Designing an antibody Fv against a Eubacteriales helix-turn-helix transcriptional regulator

This site asks a binder to satisfy two kinds of chemistry side by side. Its helices present the greasy side chains F42, M45, I57 and F62, while a neighbouring loop, D37 to S41, offers charges and backbone groups that need hydrogen-bond partners once water is displaced. The target is a helix-turn-helix transcriptional regulator from Eubacteriales, possibly a single domain of it. All structures and binding effects here, however plausible, are computed rather than measured.

Target sequence: MNETLVNFRNTKKMTQAQFARCIGVSISFLSKVELGDRQPSFGFMKKLKNTFNDANIDKLFFENK

Starting Fv: VH: QVQLVQSGAEVKKPGSSVKVSCKASGGSINLFSVSWVRQAPGQGLEWMGWILPAFDITNYAQKFQGRVIITADESSNTAYMELNSLKSEDTAVYYCAKGDDGDDDDDDDDLLSALGIWGQGTMVTVSS VL: DIVLTQTPLSLPVSLGDQASISCRSSQSLVDSDGNTFLHWYLQKPGQSPKLLIYKASNRESGVPDRFSGSGSGTDFTLKISRVEAEDLGVYFCSQSFQFTRITFGAGTKLELK

Computed backbone of the complex, before any changes:
């Protein structure tokens, strides 16, 4: 579970469907990234930052290294 | 096709630092990750870390945390690896390598699949 | 860190032999999409490593079809159906499943008897 990403989505008061549509990725892709079961992509991280300028990509995906 | 060309060989004294450059051509470094991998004489490959230049995000292997600094300069399309507090056991060939983003899917690609393109290597010799 | 164990460390062959190299991972390298993040590299003497196989079984562009990768989960194999002189060198497996901590196997030296 990527709790940081899930919490970020929850601060936007969005479901996975709403968040995925807003960013422009599939619900399936978002769900798997939120579960921690697959890598994010360059495209996803760029779309996320362009959609939400308060997104901290390093904290969302790379904090626990 | 992307190509990576590294700076020339270096001879360093213990306690000093080295900064190796890795210039990309045929594509912007903002479109991929750059890893640094070293190989001591007669030894295997040892991953040091990578940078995502588009996001200015770095990840380092724990062994090198605190001694390595990986940076990138978009204007020169060049990545750099600086290793501090050099010891004789840091004598190695240092490679930069482009990370592949994996196979295309209808949704999205992977962030990092394999290291698809490698620089020619830079020999760093640490001796007194 | 994910540990990759290669066997054998040295593989003497005659040209034309079939060769088989094993890589075992300390944990599964398969993501939820079914992609396997195990890769194979060849380093010929005096050269940089070159990618041969990505995601367990996909040949990189320009790699001859005598190279094949297989396996799943934790056990992986690289096979060469007919060894040629240009195939000699050291073969490394590598994982990027833990994309913030890439690791390599120790290498397998393919050399002439």
């Amino acid at each position: 579970m990527n709790e940081t990403l899930v919490n970020f989505r929850n601060t936007k008061k969005m479901t996975q469907a709403q968040f995925a549509r807003c960013i422009g990725v599939s619900i399936s892709f978002l769900s798997k990234v939120e579960l921690g079961d697959r890598q994010p992509s360059f495209g996803f991280m760029k779309k996320l930052k362009n959609t939400f300028n308060d997104a901290n990509i390093d904290k969302l995906f790379f904090e626990n290294k | 096709q992307v190509q990576l060309v590294q700076s020339g060989a270096e001879v360093k004294k213990p306690g000093s630092s080295v900064k190796v450059s890795c210039k990309a051509s045929g594509g912007s470094i903002n479109l991929f990750s750059v890893s640094w991998v070293r190989q001591a004489p007669g030894q295997g490959l040892e991953w040091m870390g990578w940078i995502l230049p588009a996001f200015d995000i770095t990840n380092y292997a724990q062994k090198f945390q605190g001694r390595v600094i990986i940076t990138a300069d978009e204007s020169s399309n060049t990545a750099y690896m600086e290793l501090n507090s050099l010891k004789s056991e840091d004598t190695a060939v240092y490679y930069c390598a482009k990370g592949d983003d994996g196979d295309d899917d209808d949704d999205d690609d992977d962030l990092l699949s394999a290291l698809g393109i490698w620089g020619q290597g830079t020999m760093v010799t640490v001796s007194s | 860190d994910i540990v990759l164990t290669q066997t054998p460390l040295s593989l003497p062959v005659s040209l034309g032999d079939q060769a088989s190299i094993s890589c075992r991972s300390s944990q599964s390298l398969v993501d939820s999409d079914g992609n396997t993040f195990l890769h194979w590299y060849l380093q010929k003497p005096g050269q940089s490593p070159k990618l041969l196989i990505y995601k367990a079984s996909n040949r990189e562009s320009g790699v001859p079809d005598r190279f094949s990768g297989s396996g799943s989960g934790t056990d992986f194999t690289l096979k060469i159906s007919r060894v040629e002189a240009e195939d000699l060198g050291v073969y490394f497996c590598s994982q990027s499943f833990q994309f913030t901590r890439i690791t390599f196997g120790a290498g397998t030296k393919l050399e002439l008897k």

Numbering runs sequentially along each chain. Binder residues are marked heavy or light, and all others belong to the target. At the start, heavy CDR-H2 covers the greasy patch, while heavy CDR-H3 and light CDR-L1 and CDR-L3 surround the loop. Each step is compared with the parent sequence, the best design so far, and its swaps are dropped unless they improve on it.

The first step swaps L to Y at heavy position 31, T to Q at heavy 58 and F to V at light 97. If these are introduced, the predicted verdict for binding is no real change. All three sit at the margins, originally just grazing F42, K65 and Q39 respectively. The tyrosine also brushes K46, the glutamine has no steady partner, and the valine still grazes Q39. Heavy CDR-H3 loses backbone hydrogen bonds to Q39 and P40, at no evident net cost.

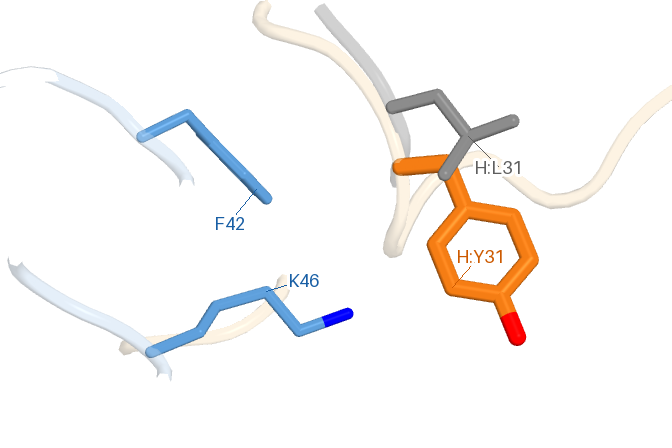
L to Y at heavy 31 beside F42 and K46, with the old side chain gray, the new one orange and target residues blue. Throughout, dashed lines are the polar contacts of just the one model drawn; the text follows the consensus of the predictions, so the two can differ.

Next comes S to G at light position 32, in CDR-L1. Predicted affinity goes up, and this variant becomes the parent sequence. The serine lies against K32 and D37 and hydrogen bonds to the D37 backbone. Glycine keeps only the bond between the two main chains. Since contacts are lost, the benefit may come from glycine's wider range of backbone angles, letting the loop meet D37 with less strain.

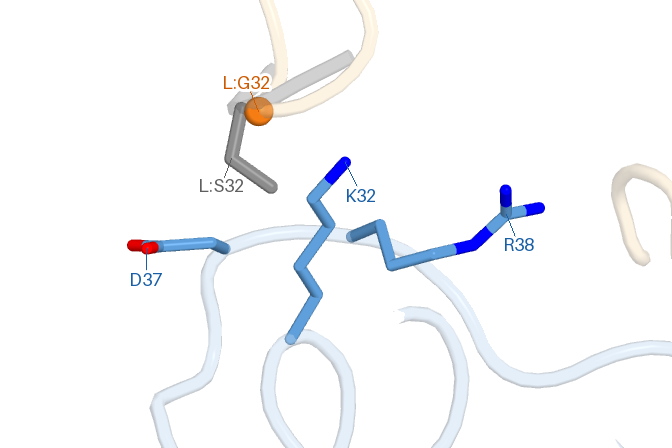
S to G at light 32, with K32, D37 and R38.

Swapping L to I at heavy position 112, D to P at light 31 and F to I at light 99 makes modelled binding weaker. Heavy 112 loses its backbone bond to Q39, light 31 moves from R38 to D37, and light 99 keeps Q39 and F62 but lets go of P40. The bond from light G32 to D37 also disappears. A rigid proline beside that glycine could be responsible, but the three swaps cannot be separated.

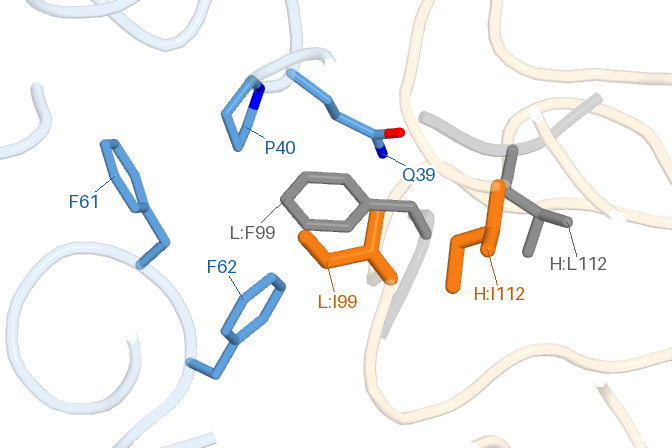
F to I at light 99 and L to I at heavy 112, with Q39, P40, F61 and F62.

With D to E at heavy position 107, D to M at heavy 109 and D to Q at light 31, the computed verdict is impaired binding. The glutamate gains a hydrogen bond to S26, the methionine rests on R38 in place of a backbone bond, and the glutamine leaves R38 for the Q39 backbone. Meanwhile light D33 loses its salt bridge to K32. Removing acids near the positive R38 may cost more than the new contacts repay.

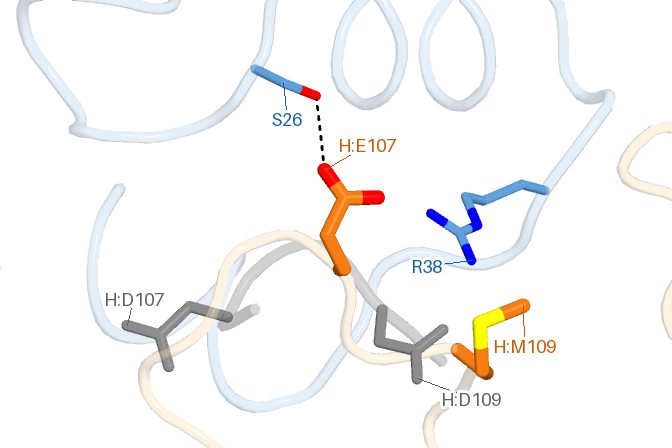
D to E at heavy 107 and D to M at heavy 109 near S26 and R38, with the old binder laid onto the new pose.

For D to E at heavy position 110 alone, predicted affinity goes down. The aspartate forms a salt bridge with R38, which the glutamate hardly reaches. The charge is identical, so the likely problem is geometry: an extra methylene puts the carboxylate in the wrong place. Contacts gained nearby do not make up for it.

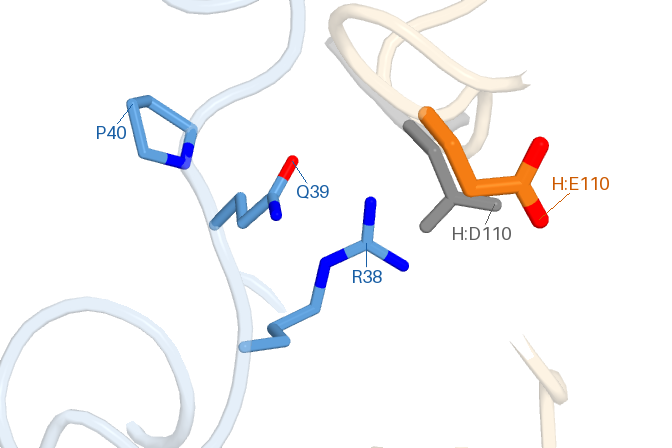
D to E at heavy 110, with R38, Q39 and P40.

Combining F to E at heavy position 55, D to Q at heavy 108 and T to L at light 100 makes predicted binding far weaker. In the parent sequence heavy F55 nestles among F42, M45, K46 and I57, heavy D108 skims the site, and light T100 rests on F62. The variant has no reliably modelled complex. Putting a charge into the greasy patch is the natural suspect, though this step does not isolate it.

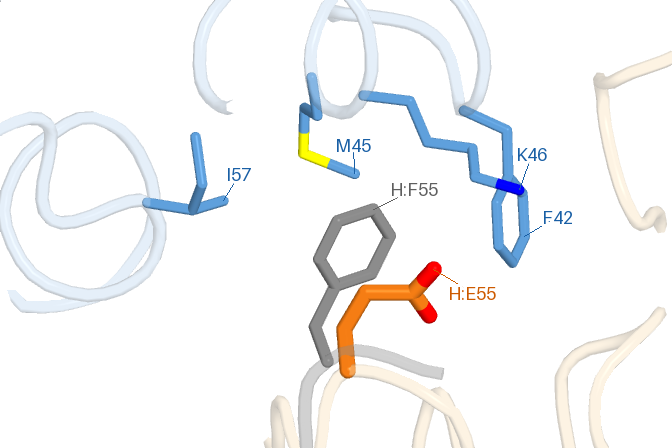
F to E at heavy 55 with F42, M45, K46 and I57, the variant laid onto the earlier design's pose.

If R to D is introduced at light position 101, in CDR-L3, binding is expected to suffer. Neither residue holds a steady contact with the target, so the contacts do not explain the loss. The charge reversal might disturb the antibody's own loops.

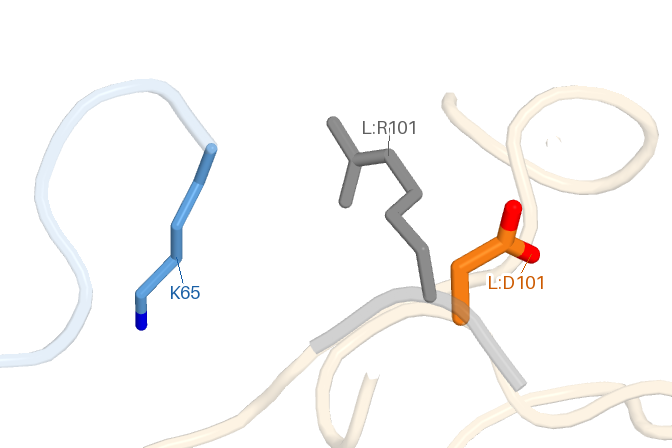
R to D at light 101, with K65.

With L to A at heavy position 112, predicted affinity stays about the same. Both residues bond to Q39 through the backbone, which needs no large side chain. Heavy W50 and heavy L52 lose some packing on F62 and F42 respectively, without shifting the overall result.

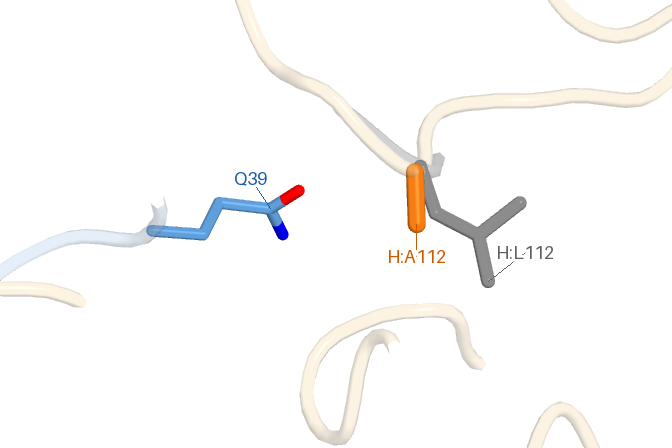
L to A at heavy 112, with Q39.

Pairing L to E at heavy position 31 with D to Y at light 33 makes computed binding weaker. Heavy 31 only grazes F42 either way. Light D33 forms salt bridges with K32 and R38, whereas tyrosine merely lies against them and F29, and heavy L111 loses some of its hold on P40 and F42. Giving up those charge pairs is the likelier cause, although the swaps are only tested together.

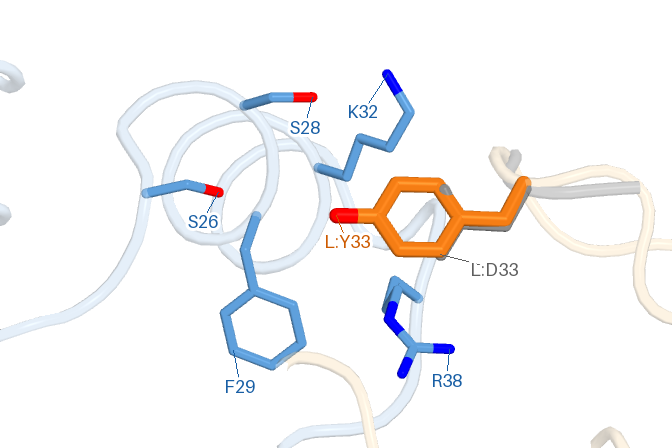
D to Y at light 33, with S26, S28, F29, K32 and R38.

If F to T is made by itself at heavy position 55, the predicted verdict is severe impairment. The ring spans F42, M45, K46 and I57, and with threonine no dependable binding arrangement emerges. A short, partly polar side chain presumably cannot cover this patch. That fits the earlier failure of the variant carrying glutamate here, and shows that replacing this ring can be enough by itself.

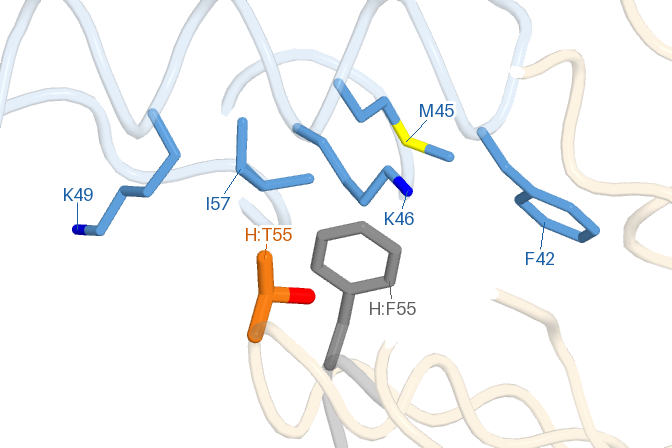
F to T at heavy 55, with F42, M45, K46, K49 and I57.

Predicted affinity for F to V at heavy position 32, in CDR-H1, is essentially unchanged. This ring only brushes F42, and valine makes no steady contact, so there seems little to lose. Elsewhere heavy D107 gains a salt bridge to K47 while heavy L111 loses its backbone bond to P40.

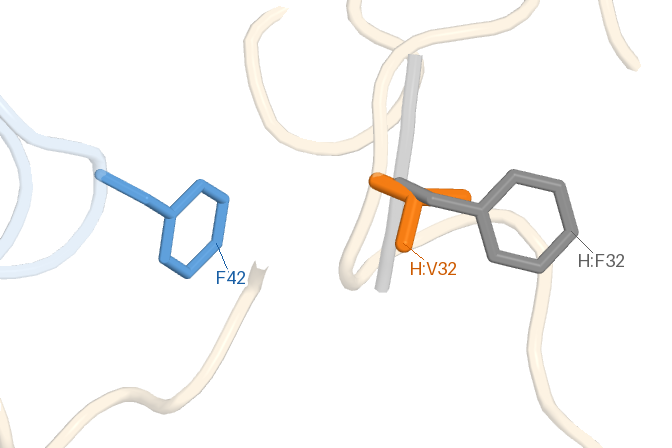
F to V at heavy 32, with F42.

Three swaps in heavy CDR-H3, D to Y at position 108, D to G at 109 and L to F at 111, make modelled binding stronger, and all enter the parent sequence. Where aspartate only skims the surface, heavy Y108 lies on V25 and F29 and hydrogen bonds to the S26 backbone and, through its own backbone, to R38. Heavy G109 keeps the main-chain bond to R38. Heavy F111 retains the leucine's backbone bonds and its packing on P40, F42, M45 and F62, and also leans on Q39. Heavy D106 now bonds to S41 and G43, and heavy D107 pairs with K47. Better nonpolar coverage and less crowding of negative charge may both help, but no single swap can be credited.

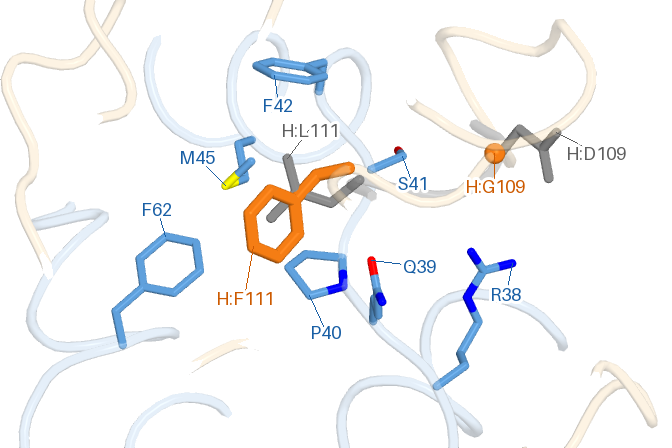
L to F at heavy 111 and D to G at heavy 109, with R38, Q39, P40, S41, F42, M45 and F62.

If F to Y follows at heavy position 111, the computed verdict is a large loss of binding. Tyrosine still sits among P40, F42, M45 and F62, but the backbone bonds to Q39 and P40 vanish, as do those from heavy D106 and from heavy Y108 to S26. A pocket that accepts leucine and phenylalanine seems to have no place for the added hydroxyl, which probably pushes the loop out of position.

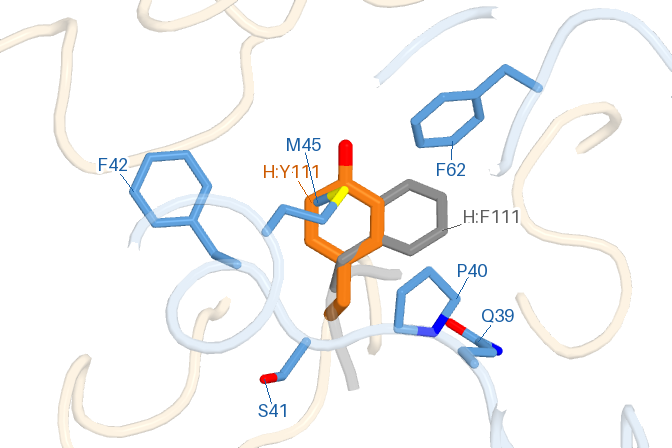
F to Y at heavy 111, with Q39, P40, S41, F42, M45 and F62.

For L to N at heavy position 112, predicted affinity falls sharply. The backbone bond to Q39 survives, and the loss of a bond from light T100 to K65 hardly explains so large a drop. Since alanine is tolerated in an earlier parent sequence, polarity looks a likelier problem than size, perhaps by unsettling the antibody's own packing.

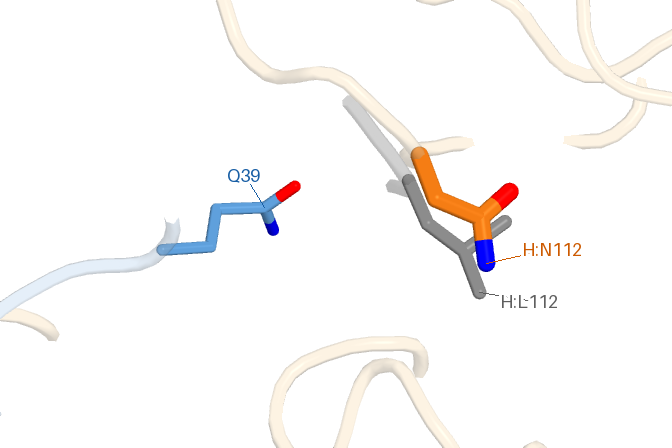
L to N at heavy 112, with Q39.

Swapping L to I at heavy position 52 and D to S at heavy 101 makes predicted binding stronger, and both are carried forward. Isoleucine touches F42 and F62 just as leucine does, neither residue at heavy 101 has a steady target contact, and heavy D107 adds packing on K47. The contacts say little about the gain, which could reflect a snugger fit or less repulsion within the acidic CDR-H3.

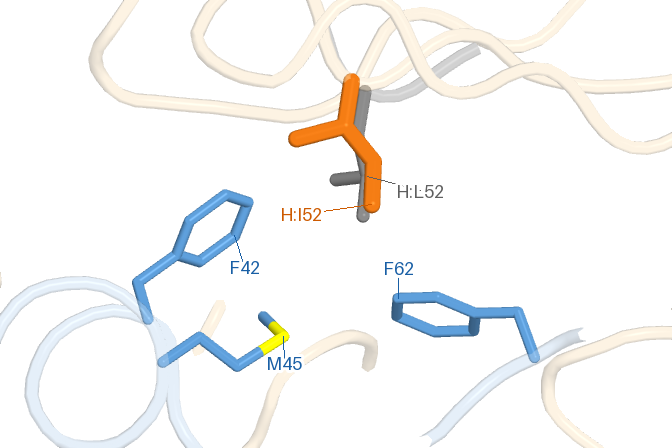
L to I at heavy 52, with F42, M45 and F62.

If S to D is introduced at light position 96, in CDR-L3, binding is expected to be badly impaired. The serine makes a backbone hydrogen bond to Q39, while aspartate is left just grazing it. Heavy G109 and heavy F111 also lose their backbone bonds along R38 to P40, despite a new salt bridge from light D31 to R38. A charge this close to the network probably disrupts it.

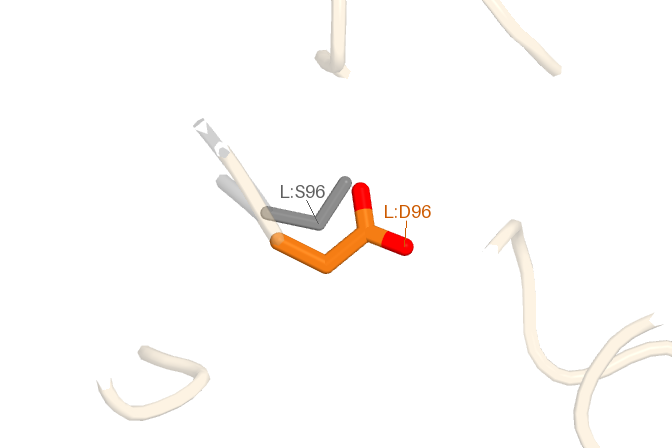
S to D at light 96, with no target residue close enough to be drawn.

With L to H at heavy position 112, F to N at light 37 and F to S at light 99, predicted affinity drops steeply. In the parent sequence heavy L112 bonds to Q39, light F37 brushes it, and light F99 covers Q39, P40 and F62. The variant cannot be placed on the target with confidence. All three swaps make nonpolar positions polar, and any of them could contribute.

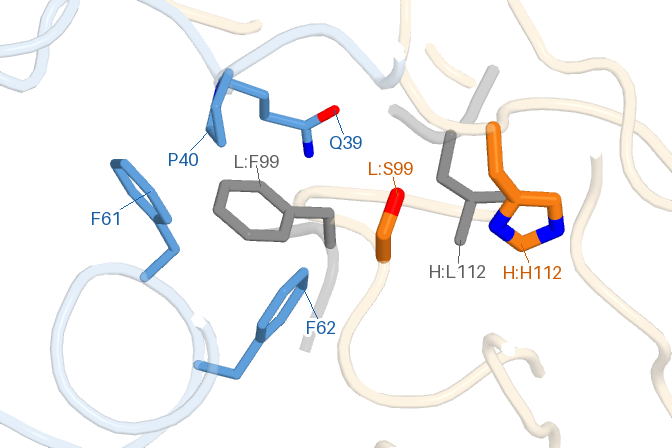
F to S at light 99 and L to H at heavy 112, with Q39, P40, F61 and F62.

The best design carries light G32 with heavy I52, S101, Y108, G109 and F111. It is predicted to bind far better than the start, with a confidently modelled interface.

Final Fv: VH: QVQLVQSGAEVKKPGSSVKVSCKASGGSINLFSVSWVRQAPGQGLEWMGWIIPAFDITNYAQKFQGRVIITADESSNTAYMELNSLKSEDTAVYYCAKGDSGDDDDDYGDFLSALGIWGQGTMVTVSS VL: DIVLTQTPLSLPVSLGDQASISCRSSQSLVDGDGNTFLHWYLQKPGQSPKLLIYKASNRESGVPDRFSGSGSGTDFTLKISRVEAEDLGVYFCSQSFQFTRITFGAGTKLELK

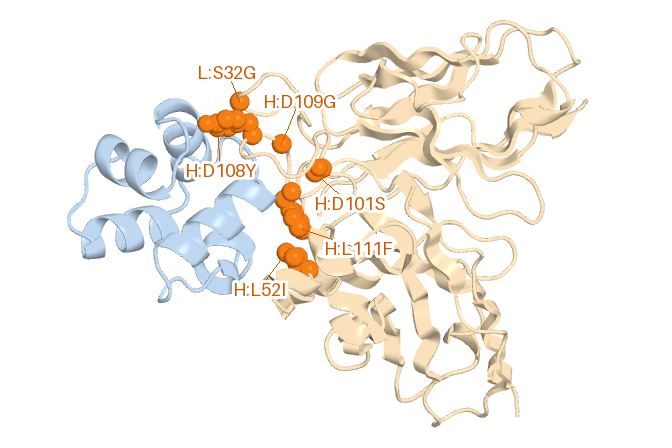
The whole final complex, with the target pale blue, the binder pale orange and side chains that differ from the start as orange spheres.

For this target, the predictions favor nonpolar cover over F42, M45, I57 and F62. That means phenylalanine at heavy 55 and heavy 111, supported by heavy W50, I52 and I57 and light F99, with heavy Y108 extending the cover to V25 and F29. Along D37 to P40 they favor backbone hydrogen bonds from light G32 and S96 and heavy positions 108, 109, 111 and 112. Acids suit the places where they meet a positive partner: heavy D110 with R38, light D33 with K32 and R38, and heavy D107 with K47. Heavy 31 and 32 appear more forgiving. The predictions argue against a small or polar residue at heavy 55, a hydroxyl on the heavy 111 ring, a polar side chain at heavy 112, a longer acid at heavy 110, and aspartate at light 96 or 101.